# Substitutions in a minibinder against a SigE family RNA polymerase sigma factor

Target sequence: MGSTDGDGLREFYSAHQPRLVGVIALLTGSRAEAEDIVQEAFVRLVPRWSKVSGYDAPDAWVRLVAVRLAANRHRDSNRFARVFHRLPREHAPDPADGYGGDLERALAGLPMPARQVVVLHYVCDLSVAQVADTLGIAEGTVKSRLSRARQMLSTTLRSEDHA

Starting binder, 87 residues: SLRDEFFDLLILQYERFKRSVSRARTPRERREAAERQLRRFDRQFDRVVDELIAQLPPGDPDARAALRREFERQYRLFREGFWRLVE

The site on the sigma factor is mostly helical. It offers a hydrophobic patch (Leu9, Tyr13, Phe42, Val43, Val46, Pro47), an acidic stretch (Glu35, Asp36, Glu40) and an N-terminal segment that includes Asp5, Gly6 and Arg10. The binder meets it with helices 1 and 3. All structures and binding effects described here are computed, not measured. Each mutant is built from and compared with the current lead, initially the starting binder.

## Arg3→Tyr/Phe7→Trp/Leu85→Val

Once these substitutions are made, the predicted interaction is severely undermined, and no reliable binding mode emerges. In the current lead, binder Arg3 forms salt bridges with target Glu35 and Asp36, Phe7 sits in the hydrophobic patch, and Leu85 grazes target Pro47. Tyrosine cannot supply the charge and tryptophan may crowd the patch, but their effects cannot be separated.

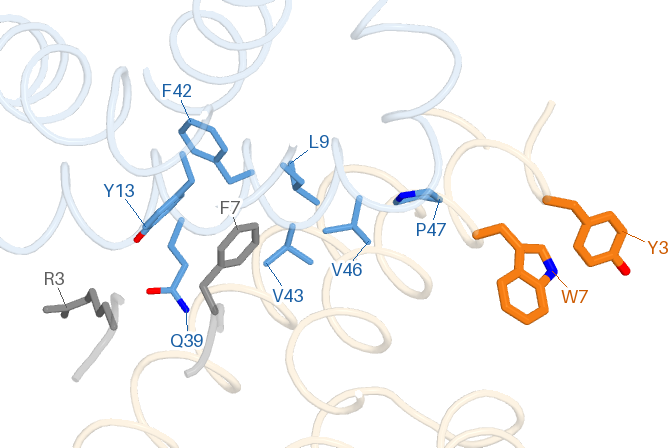
Phe7→Trp and Arg3→Tyr overlaid on the lead's pose near target Tyr13, Gln39 and Phe42, with old side chains gray, new ones orange and target residues blue. In every panel, a dashed line is a polar contact in that particular model; the text goes by what most predictions agree on, which may be fewer bonds.

## Glu15→Tyr/Glu70→Tyr/Leu85→Val

Our model estimates that this combination greatly diminishes binding, leaving the pose uncertain. Binder Glu15 had hydrogen-bonded to the backbone of target Gly6, a close approach that may not suit an aromatic ring. Binder Glu70 had lain against the like-charged target Asp36, so any relief from removing its charge appears to be outweighed.

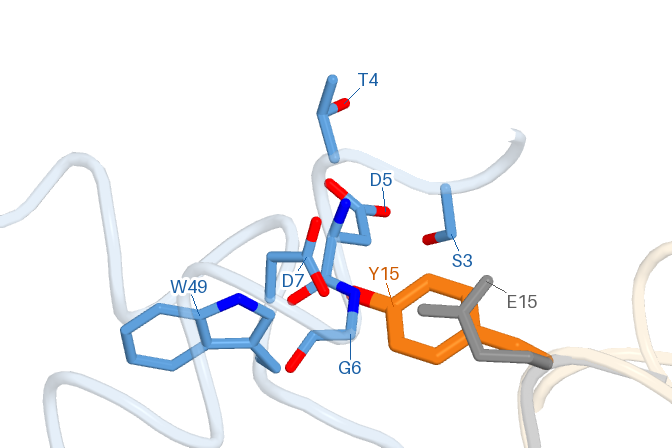
Glu15→Tyr overlaid on the lead's pose near target Thr4, Asp5 and Gly6.

## Arg28→Ala/Leu77→Ile

It seems from the prediction that this mutant binds more strongly, and it becomes the current lead. Binder Leu77 packed against target Glu40, whereas the β-branched Ile77 also reaches target Val43 and Arg44. Position 28, in helix 2, has no persistent target contact in either form. Broader packing at 77 is therefore the likelier explanation, although it is not tested alone.

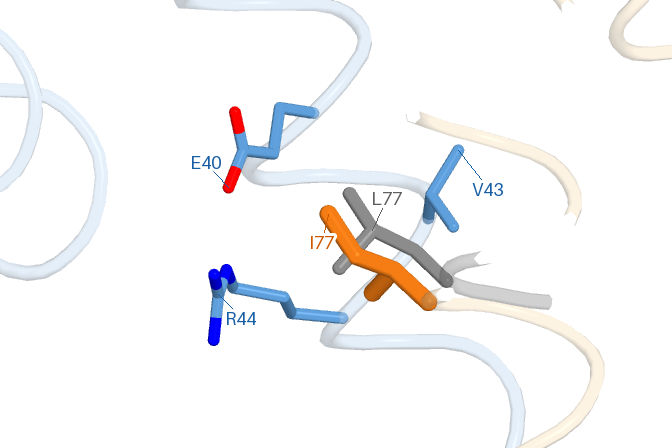
Leu77→Ile with target Glu40, Val43 and Arg44.

## Phe6→Thr/Tyr14→Leu/Ser22→Gly

With these substitutions, the modelled interaction is far weaker and has no dependable geometry. Binder Tyr14 had rested on target Val46, while Phe6 only brushed target Gln39 and Ser22 made no lasting contact. Leucine may fill the space at Val46 less well, and threonine and glycine, both poor helix formers, could destabilize helix 1.

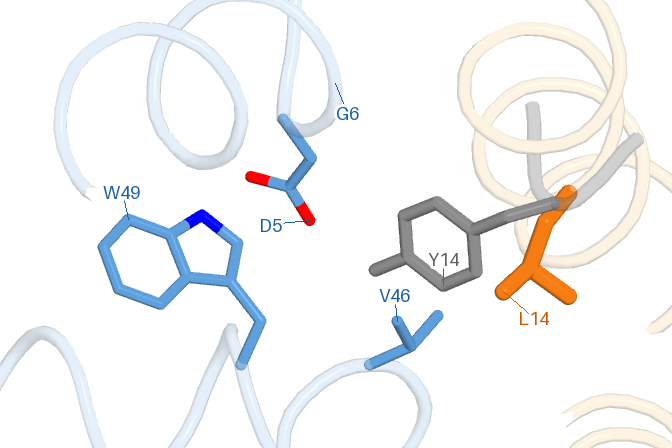
Tyr14→Leu superimposed on the lead's pose near target Val46 and Trp49.

## Arg3→Tyr/Glu15→Leu/Arg73→Gln

The model estimates a large loss of binding for this mutant and cannot place it with confidence. In the current lead, binder Arg3 pairs with target Glu35 and Asp36, and binder Arg73 with target Glu40. Neutralizing both plausibly weakens recognition of the acidic stretch. Leu15 also lacks the side-chain oxygens that binder Glu15 offers to the target Gly6 backbone.

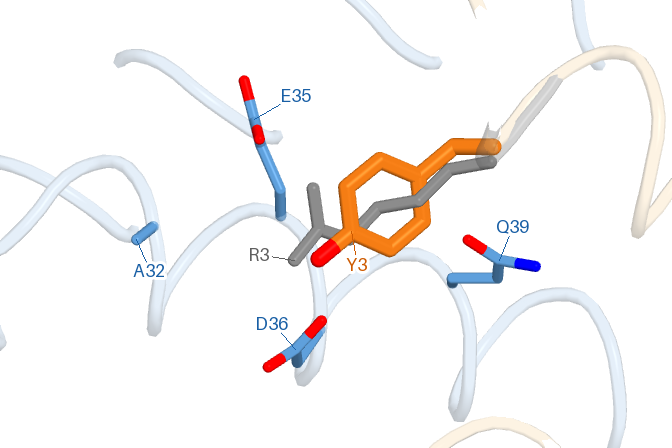
Arg3→Tyr superimposed on the lead's pose near target Glu35, Asp36 and Gln39.

## Ile11→Val/Phe82→Leu

This mutant appears in the model to bind much less strongly, with no well-defined complex. Binder Ile11 had packed against target Gly6, Leu9 and Arg10, while Phe82 had no regular contact with the target. Valine is just one carbon smaller, so a snug fit at position 11 may matter, though the contacts alone do not explain so large an effect.

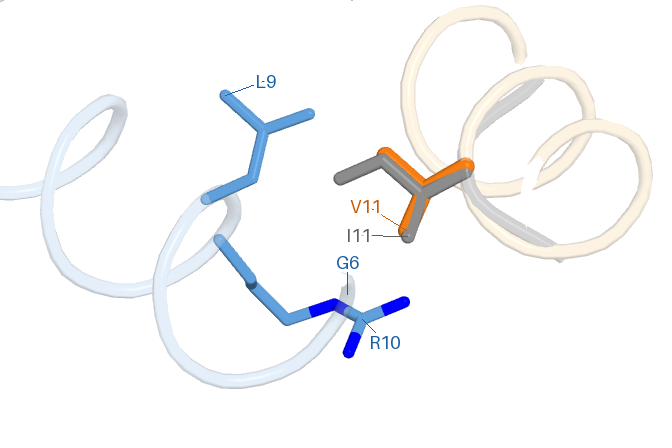
Ile11→Val overlaid on the lead's pose beside target Gly6, Leu9 and Arg10.

## Leu10→Asn/Glu15→Lys/Glu70→Ile

Once these substitutions are introduced, the computed interaction is badly undermined and the pose is unresolved. Binder Leu10, which lightly touched target Val43, turns polar, and Lys15 cannot accept a hydrogen bond from the target Gly6 backbone. Ile70 removes a charge near target Asp36 and Glu40, but gives up a salt bridge with the target's Arg73 and puts a hydrophobic group among charged residues. Any of these could contribute.

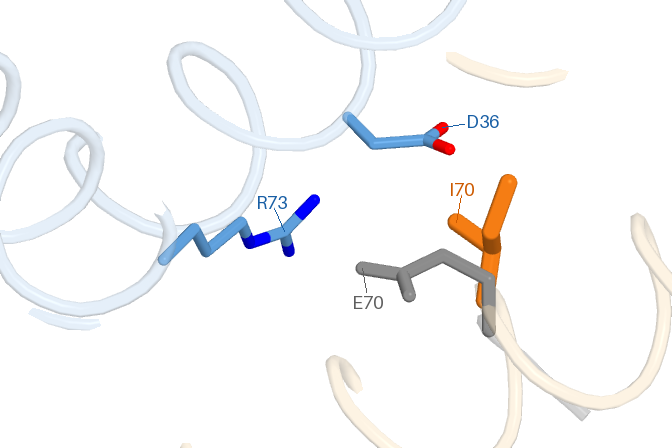
Glu70→Ile overlaid on the lead's pose beside target Asp36 and Arg73.

## Lys18→His/Arg73→Gln

Our model estimates that this pair sharply reduces binding, and it gives no trustworthy pose. Binder Lys18 and Arg73 had formed salt bridges with target Asp5 and Glu40, respectively. Histidine is shorter than lysine and mostly uncharged, and glutamine is neutral, so the binder probably loses attraction at both ends of the site.

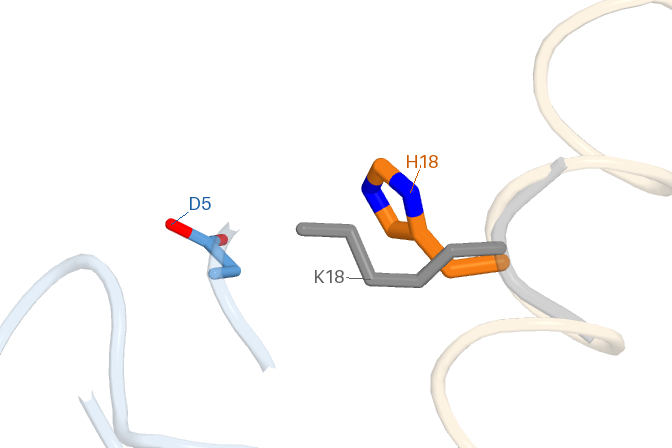
Lys18→His placed on the lead's pose next to target Asp5.

## Arg3→Leu/Tyr14→Val

The prediction suggests that this mutant binds far less strongly, without a clear binding mode. Leucine cannot replace the salt bridges from binder Arg3 to target Glu35 and Asp36, and valine has less reach toward target Val46 than binder Tyr14. Both positions have also changed in earlier mutants with large predicted losses, though never singly.

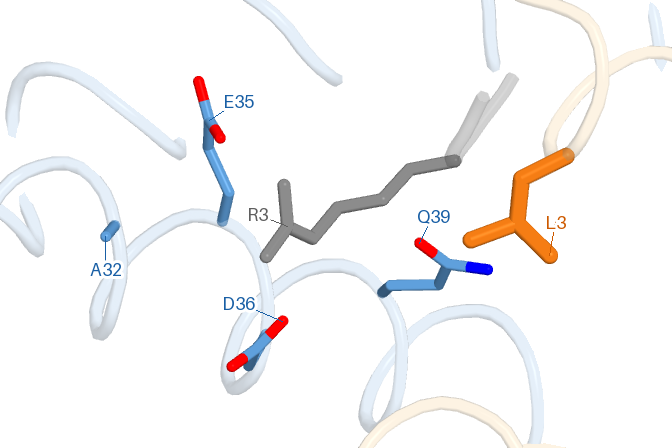
Arg3→Leu placed on the lead's pose near target Glu35, Asp36 and Gln39.

## Glu15→Pro/Leu85→Met

After these substitutions, the predicted interaction is greatly weakened and no convincing complex forms. Pro15 lacks the side chain that hydrogen-bonded to target Gly6 and is likely to distort binder helix 1. Met85 replaces a leucine that packs on target Pro47 in the current lead. That exchange is chemically milder, making proline the stronger suspect.

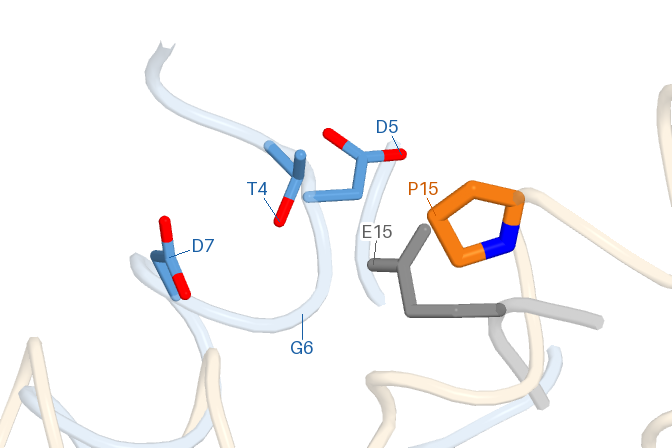
Glu15→Pro superimposed on the lead's pose near target Thr4, Asp5, Gly6 and Asp7.

## Phe7→Met/Asp8→Tyr

The model estimates that this pair leaves binding about unchanged, and it is not carried forward. Binder Met7 retains the packing of Phe7 against target Tyr13, Phe42 and Val43, exchanging Val46 for Gln39. Binder Tyr8 trades the Asp8 salt bridge with target Arg10 for packing on Arg10 and Tyr13. Elsewhere, binder Tyr14 gains contact with target Pro47 as Leu85 loses it. A flexible hydrophobic side chain evidently can serve at 7, at least alongside Tyr8.

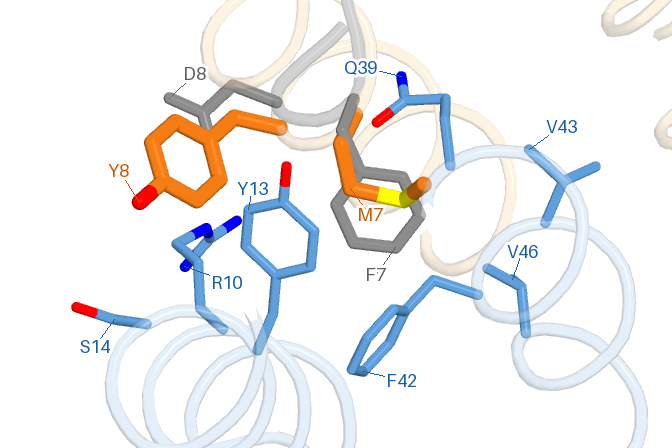
Phe7→Met and Asp8→Tyr with target Arg10, Tyr13, Phe42 and Val43.

## Asp4→His/Phe7→Tyr

It seems that this mutant binds less strongly than the current lead in the model. Binder His4 still packs on target Tyr13 but loses the hydrogen bond made by Asp4. Binder Tyr7 keeps the phenylalanine's contacts and adds a hydrogen bond to the target Phe42 backbone. That bond may not repay the cost of burying a hydroxyl, or the loss at position 4 may dominate.

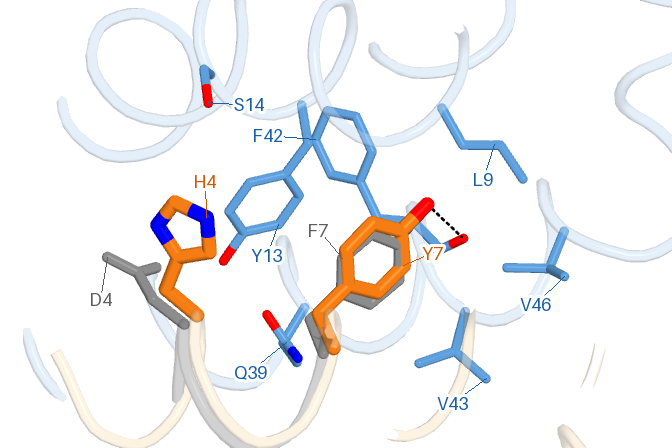
Phe7→Tyr and Asp4→His with target Tyr13, Phe42, Val43 and Val46.

## Asp4→Asn/Glu15→Ser/Glu70→Arg

Once these substitutions are made, the predicted interaction is weakened. Binder Asn4 keeps the hydrogen bond to target Tyr13, but the short Ser15 loses the one to target Gly6 and only skims that segment. Binder Arg70 gains a salt bridge with target Asp36 while giving up the one with target Arg73. Binder Gln74 also loses its hydrogen bond to the Asp36 backbone. The new charge pair, and new bonds from binder Tyr14 and Lys18 to target Ser50, apparently fail to compensate.

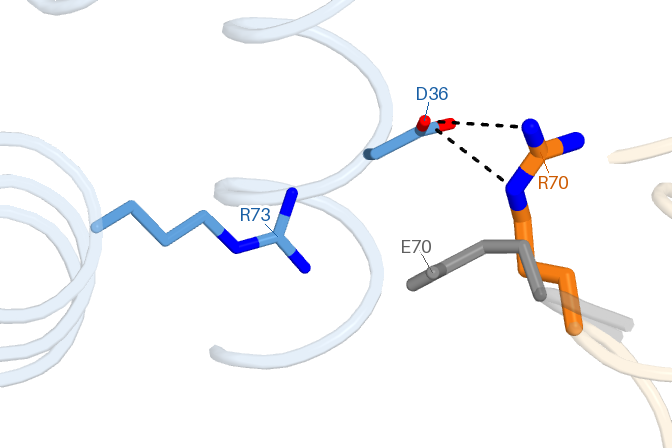
Glu70→Arg with target Asp36 and Arg73.

## Glu70→Gln/Gln74→Tyr/Phe82→Leu

Our model estimates that this combination greatly boosts binding, and it becomes the current lead. Binder Gln70 stays against target Asp36 without the glutamate's repulsion from Asp36 and Glu40, at the price of the salt bridge with target Arg73. Binder Tyr74 hydrogen-bonds to Asp36 and extends the glutamine's packing on target Gln39 and Glu40 to Asp36 and Val43. Binder Arg73 now pairs with Asp36 as well, while Arg3 releases it.

Reduced repulsion and broader packing plausibly act together, but neither is isolated. Binder Leu82 makes only marginal contact with target Pro47, and its presence here points to Ile11→Val as the likelier cause of the earlier Ile11→Val/Phe82→Leu result.

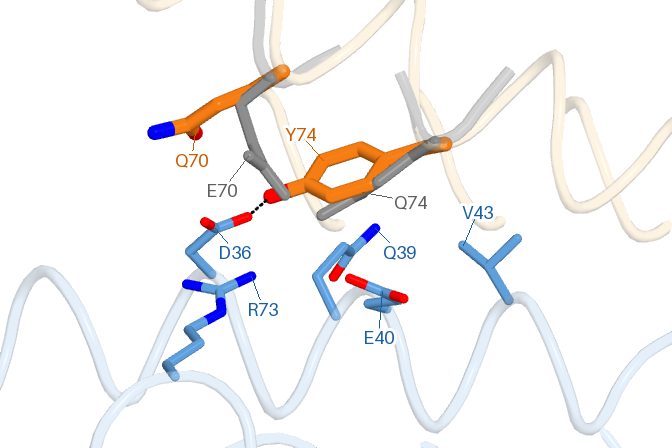
Gln74→Tyr and Glu70→Gln with target Asp36, Gln39, Glu40 and Val43.

## Gln70→Glu/Arg73→Thr

The prediction indicates that this mutant binds far less strongly than the current lead. Binder Glu70 restores a negative charge beside target Asp36, while Thr73 loses the arginine's salt bridges with target Asp36 and Glu40. Binder Tyr74 also loses its hydrogen bond and packing with Asp36. Removing the like-charge approach between the binder's Arg73 and the target's Arg73 apparently does not offset these losses.

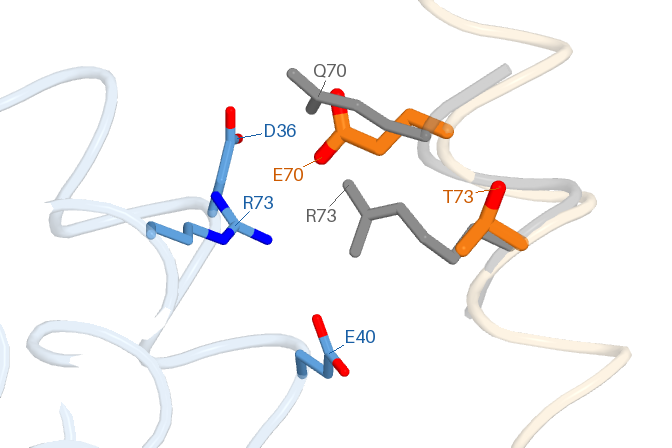
Arg73→Thr and Gln70→Glu with target Asp36, Glu40 and Arg73.

## The final design

The best design carries Arg28→Ala/Glu70→Gln/Gln74→Tyr/Leu77→Ile/Phe82→Leu. It is predicted to bind far more strongly than the starting binder, through a confidently modelled interface.

Final sequence: SLRDEFFDLLILQYERFKRSVSRARTPAERREAAERQLRRFDRQFDRVVDELIAQLPPGDPDARAALRRQFERYYRIFREGLWRLVE

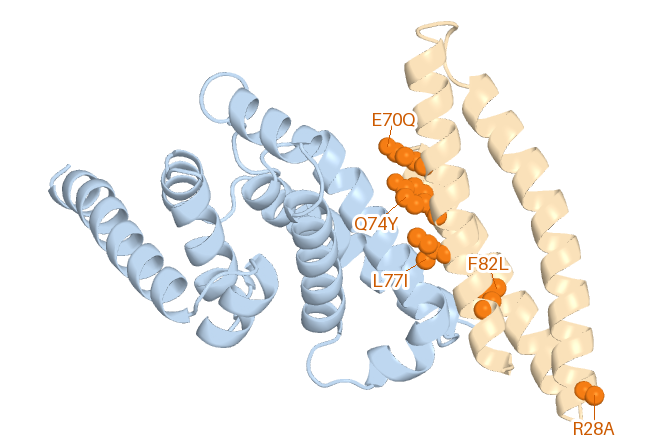
The final complex, with the target pale blue, the binder pale orange and side chains that differ from the start shown as orange spheres.

## What the target wants from a binder

The predictions favor a binder that meets the acidic stretch with positive or neutral side chains: Arg3 at target Glu35, Arg73 at target Asp36 and Glu40, and Gln70 beside Asp36. Next to these, they favor binder Tyr74, which combines a hydrogen bond with broad packing, and Ile77 against target Val43 and Arg44.

On helix 1, they favor phenylalanine or methionine at 7, with Ile11 and Tyr14 covering the target surface around Leu9 and Val46. Binder Asp4, Glu15 and Lys18 supply polar anchors to target Tyr13, Gly6 and Asp5. Position 8 can meet target Arg10 with aspartate or, alongside Met7, tyrosine.

The predictions disfavor neutralizing binder positions 3, 18 or 73, shrinking 11 or 14, enlarging 7, replacing Glu15, weakening helix 1 and placing an acid beside target Asp36. Because every mutant combines substitutions, these position-level preferences remain inferences.